Nanobody mutants against an anti-sigma factor antagonist

The target is a bacterial anti-sigma factor antagonist, possibly one domain of a longer protein.

Target sequence: MLNGDSIMEEKQINFTEKDINEVTVMCIKDERLDSRISHLYKQEFVKMKDAGIHDVVVDLSDVDFIDSSGLGSLLLGRRLFTADEGDLRIVGAHEKVSKMFEIAKLDRVFEFFDDLDSAVESFNEADV

Starting nanobody, the first baseline: EVQLVESGGGLVQAGGSLRLSCVASGIIISIHILAWYRQPPGNERDWVATIIEDFTNYADSVKGRFTVSRDNAKNTLYLQMNSLEPEDTATYYCWDLDTDIWGQGTLVTVSS

Predicted starting complex, target first:
């Protein structure tokens, strides 16, 4: 019978979203961005694209761990937004998470920022 | 247990082509970051290419000549190497980021 009802909770994600100067900021509140939930974040990025959102900042300040699946979800988001001449830019990645981007050779694929204001303002400089 | 097994290496003349394979077991390659590295004789391992789902990235030295791809049904990663140069001579390794597991390598020798 059903004995793993608590096992099914891993299908939920926790994030907040706000707009700053027409840039959508997604603050991921899950401590682990991994295979248990990465597909749900992919779905969120698809929803954003379908809603016409293409200038996105992902705040990873609360994220302590990321694996291939998590990195893959961010790459999907970036691909979706760059197809609409936007981007997915990263703020708040701590040392351990930043190192995963480097190891994966994705450190030159994404743009990284130390603070949210710089990340948001970067979308105004895309004319060059 | 996670295993990566490379094959397809050999001797080829400059300008030629080879296709390397990396058969994975114990992981589902469609959701993993996988990479090709190579170690030229007497040198350190150098990054060649990375693949995540449909995303690919290449070292400048191989861009336009090498193509990484995968067959999810066969759980196999490929490296198509065209316009080979003597400088491409190396042992080629497949690597999985999440497990930090390497294959045993397959030797590619490009003669002039």
């Amino acid at each position: 019978m059903l004995n793993g009802d608590s096992i099914m909770e891993e299908k939920q994600i926790n994030f907040t979203e706000k707009d700053i100067n027409e840039v959508t900021v997604m603050c991921i509140k899950d401590e682990r961005l991994d295979s248990r939930i990465s597909h749900l974040y992919k779905q969120e990025f698809v929803k954003m694209k379908d809603a016409g959102i293409h200038d996105v900042v992902v705040d990873l300040s609360d994220v302590d761990f990321i694996d291939s699946s998590g990195l893959g979800s961010l790459l999907l988001g970036r691909r979706l937004f760059t197809a609409d001449e936007g981007d997915l830019r990263i703020v708040g990645a701590h040392e351990k998470v930043s190192k995963m981007f480097e190891i994966a050779k994705l450190d030159r694929v994404f743009e990284f920022f130390d603070d949210l204001d710089s990340a948001v303002e970067s979308f105004n400089e895309a004319d060059v | 247990e996670v295993q990566l097994v490379e094959s397809g290496g050999g001797l080829v003349q400059a300008g030629g082509s080879l296709r390397l394979s990396c058969v994975a077991s114990g992981i589902i390659i469609s959701i993993h970051i996988l990479a090709w590295y190579r170690q030229p004789p007497g040198n350190e391992r150098d990054w060649v290419a990375t693949i995540i789902e449909d995303f690919t990235n290449y070292a400048d030295s191989v861009k336009g000549r090498f193509t990484v791809s995968r067959d999810n049904a066969k759980n196999t990663l490929y490296l198509q190497m065209n316009s080979l140069e003597p400088e491409d001579t190396a042992t080629y390794y497949c690597w999985d980021l999440d497990t930090d597991i390497w294959g045993q390598g397959t030797l590619v020798t490009v003669s002039s």

No laboratory measurements stand behind this text: the structures and the effects on binding are all computational predictions.

I would appreciate it if you could let me know whether the triple mutant, I to A at position 31, H to D at position 32 and T to S at position 99, tends to improve or spoil predicted binding to the target. Positions count straight along the nanobody chain. In the baseline, I31 and H32 sit in CDR1, where I31 lightly touches target S68 and S69 and H32 lightly touches S68. T99, in CDR3, has no steady target contact.
Prediction: it tends to improve it. A31, D32 and S99 join the baseline. The new side chains keep the same light contacts, and S99 still touches nothing steadily, so the contacts do not explain the gain or show which mutation matters.

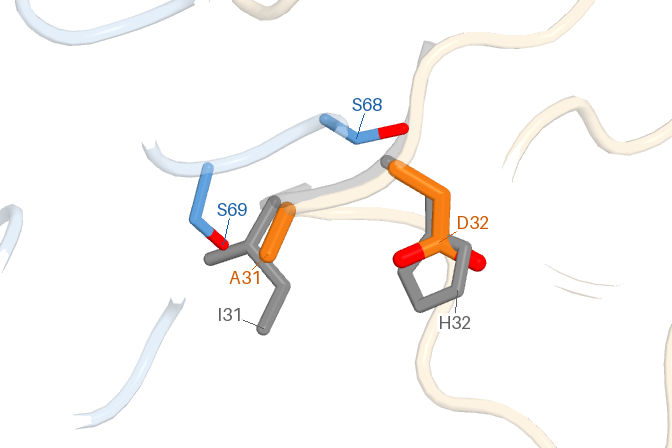
I to A at position 31 and H to D at position 32, near target S68 and S69; the old side chains are gray, the new ones orange and the target's residues blue. The close-ups each come from a single predicted structure, whose polar contacts are dashed; the text goes by what most predictions agree on, which may be fewer bonds.

Would ordering D to L at position 32 give me a better predicted binder than I have now? D32 is the CDR1 residue just introduced, an acid lightly touching target S68.
Prediction: no, a worse binder. L32 still grazes S68, but neighboring I33 loses its backbone hydrogen bond to S68 and its contact with A104. A likely reason is that a greasy side chain suits this polar spot less well than a charged one. The baseline keeps D32.

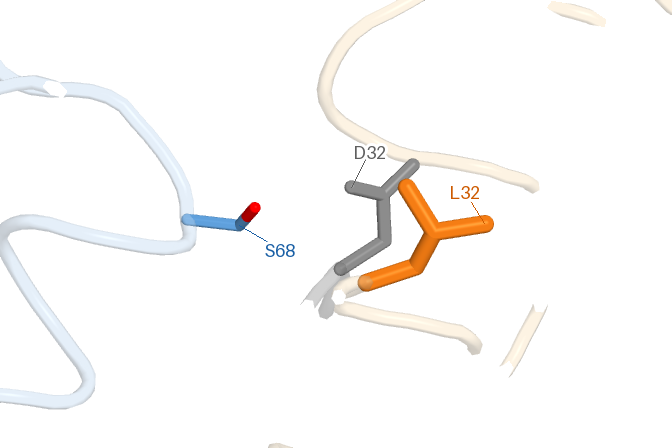
D to L at position 32, with target S68.

Which direction does the predicted affinity for the target move with D to H at position 32? This mutant restores the starting residue at that one position, replacing an acid that only grazes S68.
Prediction: nowhere; it stays put. H32 has no steady target contact, and I33 loses the same two interactions as in the leucine mutant. D98 also no longer sits close to target D67, a residue of like charge. Easing that repulsion may offset the losses, though this is only an inference. D32 stays, and its own share in the first mutant's gain looks small.

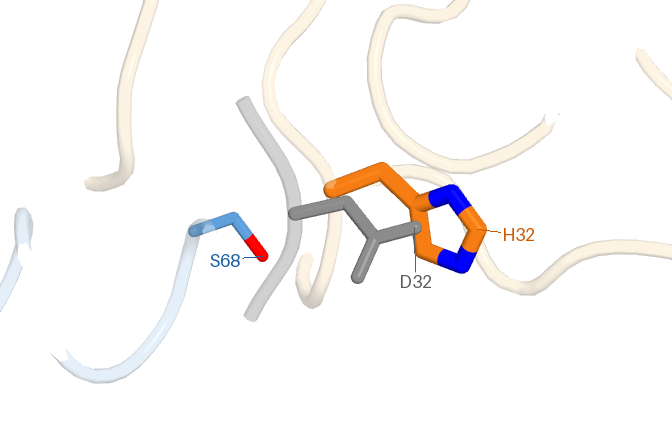
D to H at position 32, with target S68.

Would the mutant with A to I at position 31, D to L at position 32 and F to V at position 55 hurt the binder's predicted grip on the target? A31 and D32 make only light CDR1 contacts. F55, in CDR2, lies against target L75, L106 and V109.
Prediction: yes, it would weaken binding, and by a large margin. V55 reaches only L75, probably because it is smaller than phenylalanine. I31 gains a backbone hydrogen bond to S68, but I33 loses its own, along with its contact with A104, and N57 loses its hydrogen bond to the backbone of K105. The three mutations are not separated, and the baseline is unchanged.

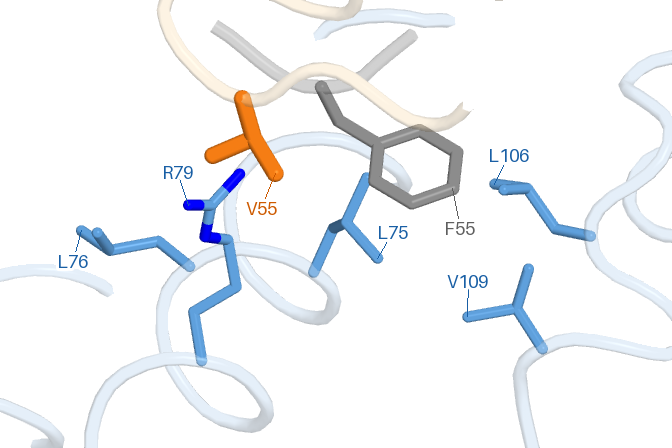
F to V at position 55, with target L75, L76, R79, L106 and V109.

What is the net effect on predicted binding when the baseline takes I to T at position 28 and A to I at position 31? Both lie in CDR1. I28 has no steady target contact, and A31 lightly touches S68 and S69.
Prediction: no net effect. T28 still makes no steady contact, and I31 touches the same two serines just as lightly. Such slight involvement probably leaves both positions tolerant. Neither mutation is carried forward.

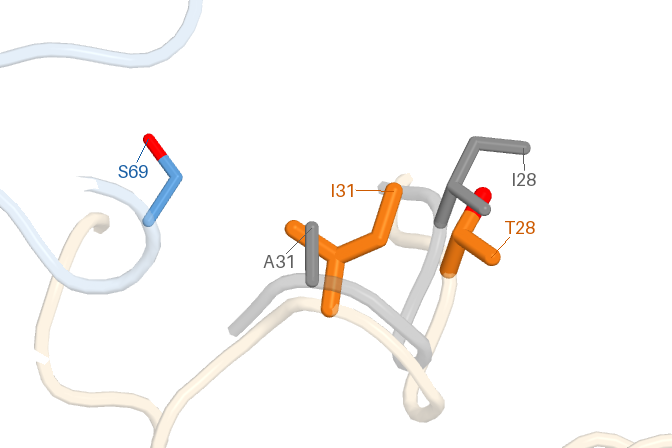
A to I at position 31 and I to T at position 28, with target S69.

Is the pair D to N at position 54 and N to G at position 57 likely to be harmful to predicted binding? In CDR2, D54 forms a salt bridge with target R79, and the side chain of N57 hydrogen-bonds to the backbone of K105.
Prediction: yes, likely harmful. N54 only grazes R79, and G57 has no steady contact. Asparagine has no charge to pair with arginine, and glycine has no side chain to replace the lost hydrogen bond. Either loss could matter, and this mutant cannot divide the blame. The baseline keeps D54 and N57.

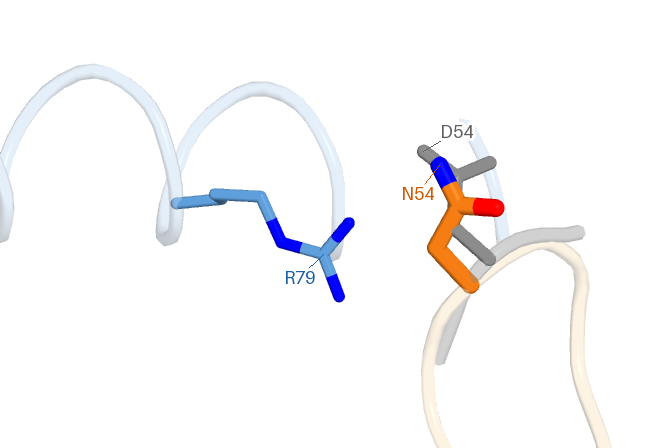
D to N at position 54, with target R79.

I would appreciate it if you could let me know whether the double mutant, I to V at position 52 and D to E at position 98, tends to improve or spoil predicted binding. I52, in CDR2, lies against L75 and L106. D98, in CDR3, hydrogen-bonds to both the backbone and side chain of S68 and rests against it, despite sitting near the like-charged D67.
Prediction: it seems to do neither. V52 keeps L75 but loses L106. E98 keeps both hydrogen bonds and stays near D67. The backbone hydrogen bond to S68 passes from I33 to A31. Both swaps preserve the character of the side chain, which probably explains the small effect. The baseline stands.

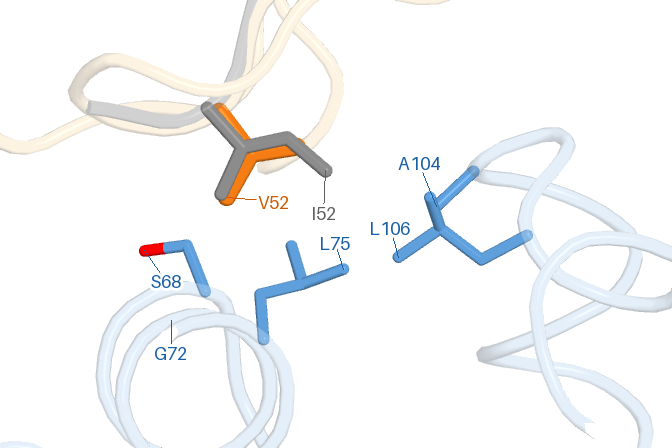
I to V at position 52, with target S68, G72, L75, A104 and L106.

Would ordering N to L at position 57 give me a better predicted binder than I have now? In the baseline, this CDR2 asparagine uses its side chain to hydrogen-bond to the backbone of K105.
Prediction: yes, a better binder. L57 gives up that hydrogen bond and instead lies against K105 and V109. Framework residue W47 gains contact with R108, while F55 loses L106. The likely reason is that a greasy side chain makes better use of the nonpolar surface offered by V109. L57 joins the baseline.

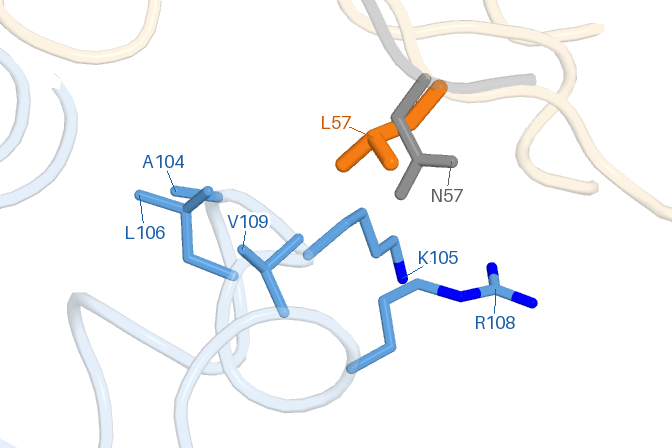
N to L at position 57, with target A104, K105, L106, R108 and V109.

Which direction does the predicted affinity move with A to H at position 31 and D to Q at position 54? A31 lightly touches S68 and S69 from CDR1, and D54 holds its CDR2 salt bridge with R79.
Prediction: downward. H31 touches only S68, and Q54 has no steady contact. Glutamine is polar but uncharged, so the loss of the salt bridge is a plausible cause, though H31 may contribute. Neither mutation is kept.

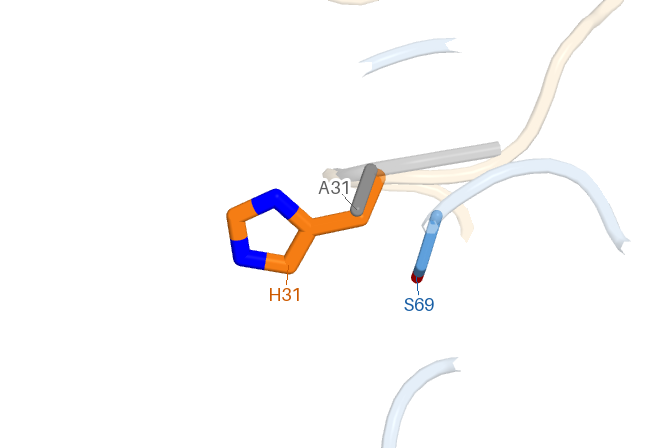
A to H at position 31, with target S69.

Would the mutant with D to P at position 32, D to A at position 54 and F to L at position 55 hurt the predicted grip on the target? D32 grazes S68, D54 pairs with R79, and F55 now lies against L75 and V109.
Prediction: yes, it would weaken binding. P32 still grazes S68, A54 merely grazes R79, and L55 keeps L75 but loses V109. I33 also loses its backbone hydrogen bond to S68. Alanine cannot form a salt bridge, which probably contributes, but the three mutations remain entangled. The baseline is unchanged.

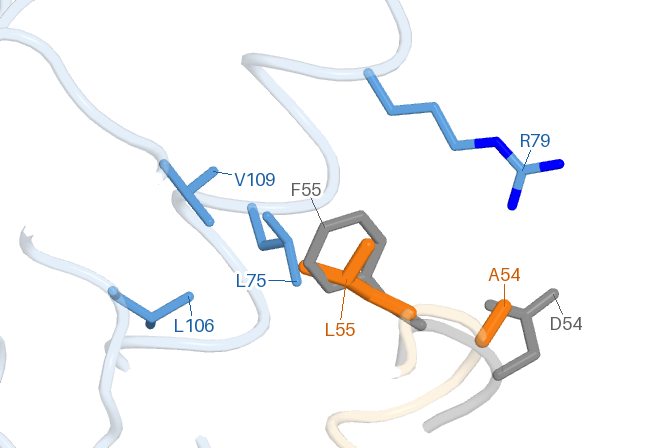
F to L at position 55 and D to A at position 54, with target L75, R79, L106 and V109.

What is the net effect on predicted binding when the baseline takes D to H at position 32, L to N at position 57 and D to N at position 98? D32 grazes S68, L57 lies against K105 and V109, and D98 holds S68 through its side chain.
Prediction: a net loss in binding. H32 still grazes S68. N57 recovers the hydrogen bond to the backbone of K105 but loses the nonpolar contact, and W47 loses R108. N98 only brushes S68, and the backbone hydrogen bond to S68 moves from I33 to A31. F55 regains L106. The loss of D98's firm hold may matter, since asparagine lacks its charge, but the result belongs to the whole set. L57 and D98 stay.

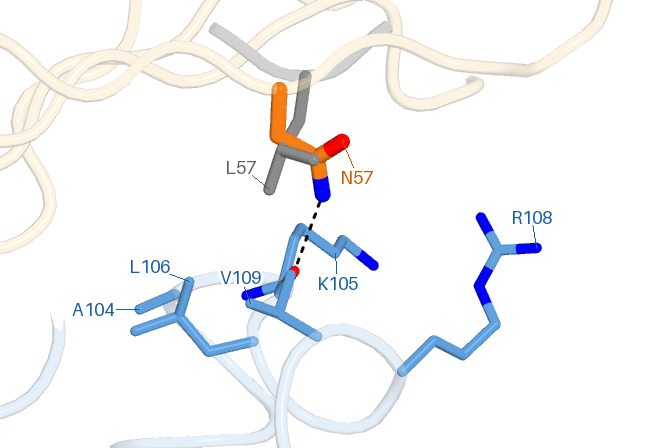
L to N at position 57, with target A104, K105, L106, R108 and V109.

Is the pair F to V at position 55 and L to Y at position 57 likely to be harmful to predicted binding? F55 lies against L75 and V109, and L57 against K105 and V109, side by side in CDR2.
Prediction: yes, likely very harmful. V55 contacts L75 and R79, while Y57 reaches L75, L106 and V109 but not K105. These contacts are still plentiful, so they do not explain so large a drop, and the two mutations are not separated. The baseline keeps F55 and L57.

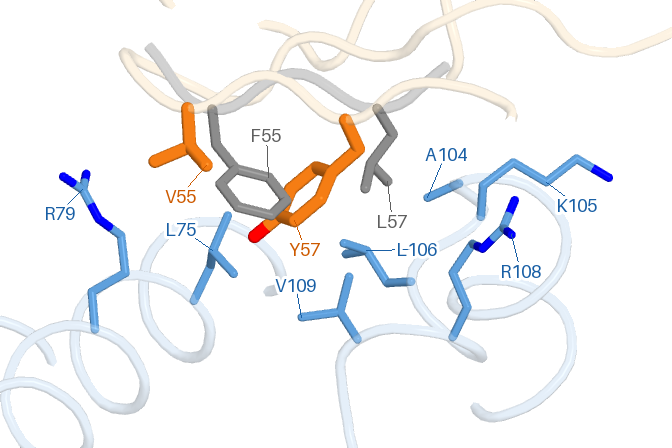
L to Y at position 57 and F to V at position 55, with target L75, R79, A104, K105, L106, R108 and V109.

I would appreciate it if you could let me know whether the double mutant, I to V at position 52 and T to P at position 56, tends to improve or spoil predicted binding. I52 lies against L75 and L106; T56, also in CDR2, has no steady target contact.
Prediction: it tends to improve it. V52 keeps both leucine contacts, and P56 still touches nothing steadily. Framework residue D60, itself unchanged, gains a salt bridge with R108. That pairing of opposite charges may account for the gain, but which mutation brings it about is unknown. V52 and P56 join the baseline.

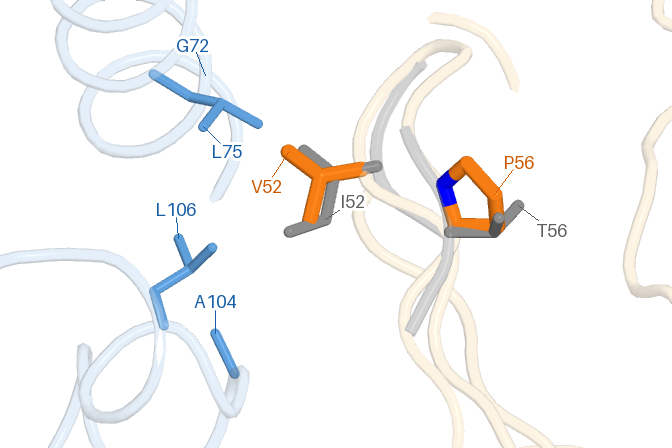
I to V at position 52 and T to P at position 56, with target G72, L75, A104 and L106.

Would ordering E to P at position 53 give me a better predicted binder than I have now? E53, in CDR2, forms a salt bridge with target K42.
Prediction: no, a worse binder. P53 has no steady contact, and neighboring D54 loses its salt bridge with R79. Proline carries no charge to pair with lysine, so losing both charge pairs is the likely reason. E53 stays.

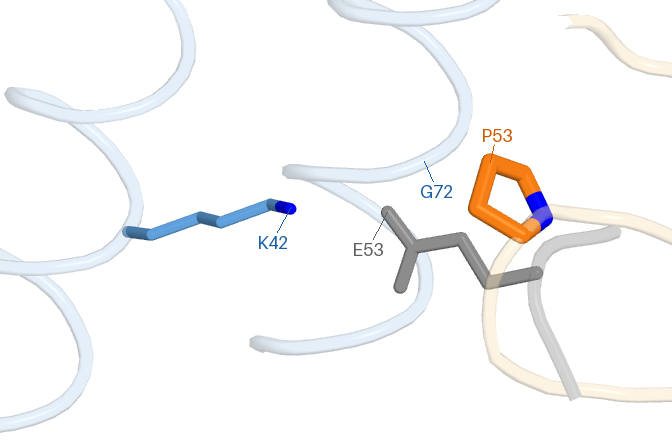
E to P at position 53, with target K42 and G72.

Which direction does the predicted affinity move with T to Y at position 50, V to Y at position 52 and L to V at position 97? T50 lightly touches A104 and K105, V52 lies against L75 and L106, and L97, in CDR3, lies against M100, I103 and A104.
Prediction: downward, and a long way. The model finds no reliable placement for this mutant, so its new contacts cannot be read. Two bulky tyrosines may be too large for the space held by T50 and V52, but L97 changes too and no single cause can be named. The baseline stands.

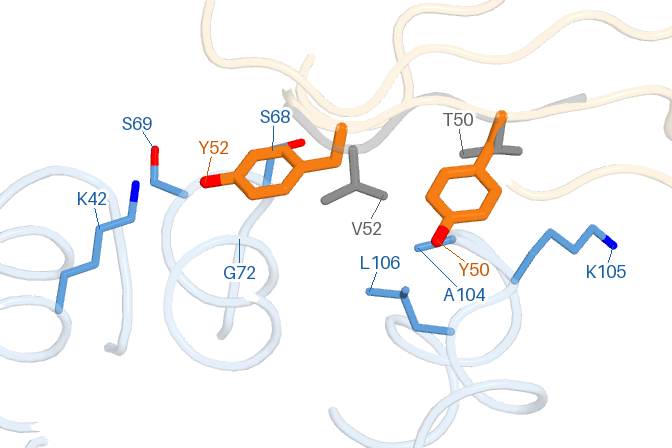
V to Y at position 52 and T to Y at position 50, the mutant laid onto the earlier design's pose, with target K42, S68, S69, G72, A104, K105 and L106.

Would the mutant with L to Q at position 57 hurt the binder's predicted grip on the target? L57 lies against K105 and V109.
Prediction: yes, it would weaken binding. Q57 hydrogen-bonds to the backbone of A104 and K105 and still rests against K105, but V109 is lost. W47 loses contact with R108, and D60 loses its salt bridge there. As with asparagine, new hydrogen bonds seem not to repay the lost greasy contact. L57 stays.

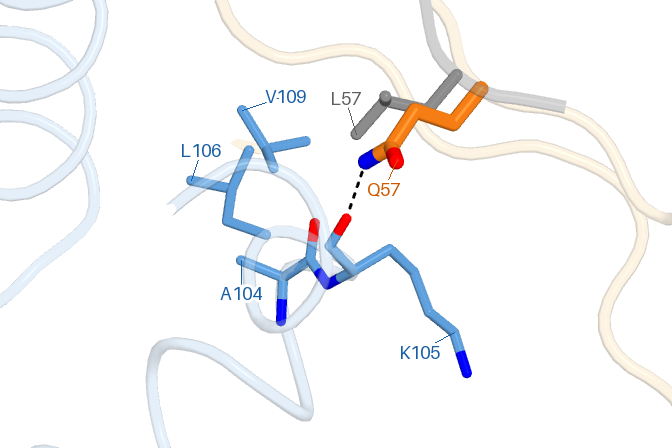
L to Q at position 57, with target A104, K105, L106 and V109.

What is the net effect on predicted binding when the baseline takes I to E at position 33, L to K at position 57 and L to F at position 97? I33, in CDR1, lies against S68, L71 and A104 and makes a backbone hydrogen bond to S68. L57 touches K105 and V109; L97 touches M100, I103 and A104.
Prediction: a net loss in binding, and a large one. Again the model offers no trustworthy placement, so contacts cannot be compared. Putting charges at two greasy positions is a plausible cause, but the three mutations are not separated. None is kept.

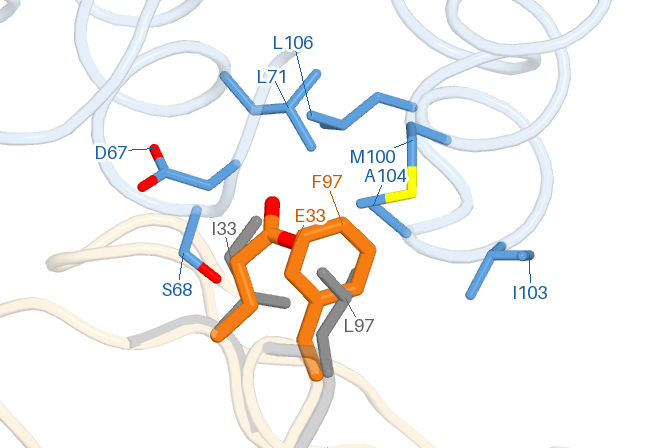
L to F at position 97 and I to E at position 33, the mutant laid onto the earlier design's pose, with target D67, S68, L71, M100, I103, A104 and L106.

Is the triple mutant, D to E at position 32, I to L at position 33 and F to H at position 55, likely to be harmful to predicted binding? D32 grazes S68, I33 has the contacts just described, and F55 now lies against L75 and R79.
Prediction: yes, likely harmful. E32 still grazes S68 and H55 keeps L75 and R79, but L33 retains only A104. Elsewhere, V52 loses L106, L57 loses K105, and L97 trades A104 for S68. The weaker hold of L33 may contribute, although leucine is as greasy as isoleucine. The baseline is unchanged.

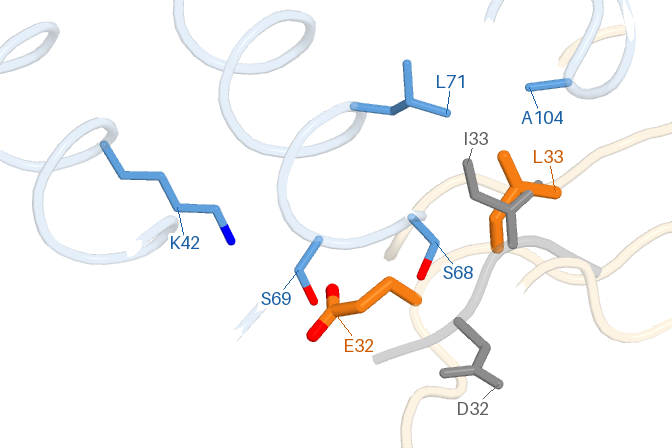
I to L at position 33 and D to E at position 32, with target K42, S68, S69, L71 and A104.

I would appreciate it if you could let me know whether I to N at position 33 tends to improve or spoil predicted binding to the target. I33 touches S68, L71 and A104, with its backbone hydrogen-bonded to S68.
Prediction: it tends to spoil it, severely. N33 keeps the backbone hydrogen bond and its contacts with S68 and A104 but loses L71. E53 gains contact with G72, while D54 loses its salt bridge with R79. A polar side chain probably fits poorly against L71. I33 stays.

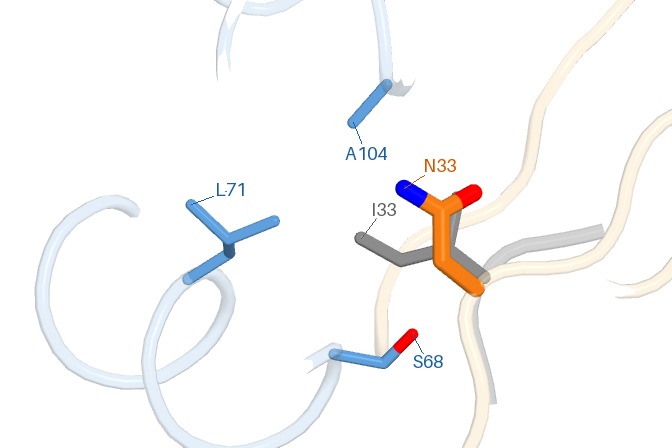
I to N at position 33, with target S68, L71 and A104.

The overall best is therefore the baseline carrying A31, D32, V52, P56, L57 and S99, predicted to bind far better than the starting nanobody.

Final sequence: EVQLVESGGGLVQAGGSLRLSCVASGIIISADILAWYRQPPGNERDWVATIVEDFPLYADSVKGRFTVSRDNAKNTLYLQMNSLEPEDTATYYCWDLDSDIWGQGTLVTVSS

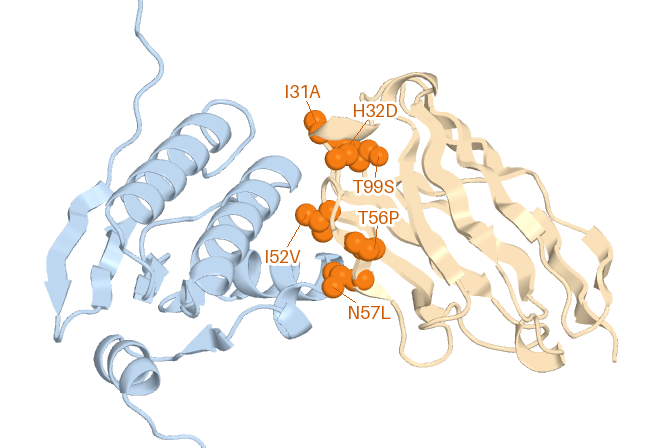
The whole final complex, with the target pale blue, the binder pale orange and the side chains that differ from the start shown as orange spheres.

What this target wants, as far as the predictions show, is a greasy core framed by matched charges. At position 33 they favor isoleucine against L71 and A104; asparagine alone is costly. At position 57 they favor leucine beside K105 and V109 over asparagine or glutamine, so a hydrogen bond is not automatically an upgrade. V52, F55, W95 and L97 complete the greasy surface. Valine serves at position 52, while every mutant that replaces F55 or L97 does worse, always with other mutations present.

Around that core, the predictions favor acids facing the target's basic residues: E53 toward K42, D54 toward R79 and D60 toward R108. Losing E53 is harmful by itself; the evidence for D54 is consistent but always comes from combined mutants. D98 is best left acidic to hold S68, though its closeness to D67 argues against adding more negative charge there. Positions 28 and 31 look tolerant, and position 32 accepts aspartate or histidine better than leucine. Avoid polar or charged side chains in the greasy core, uncharged replacements for the pairing acids, and bulky tyrosines at positions 50 and 52, with the caution that this last warning rests on one combined mutant.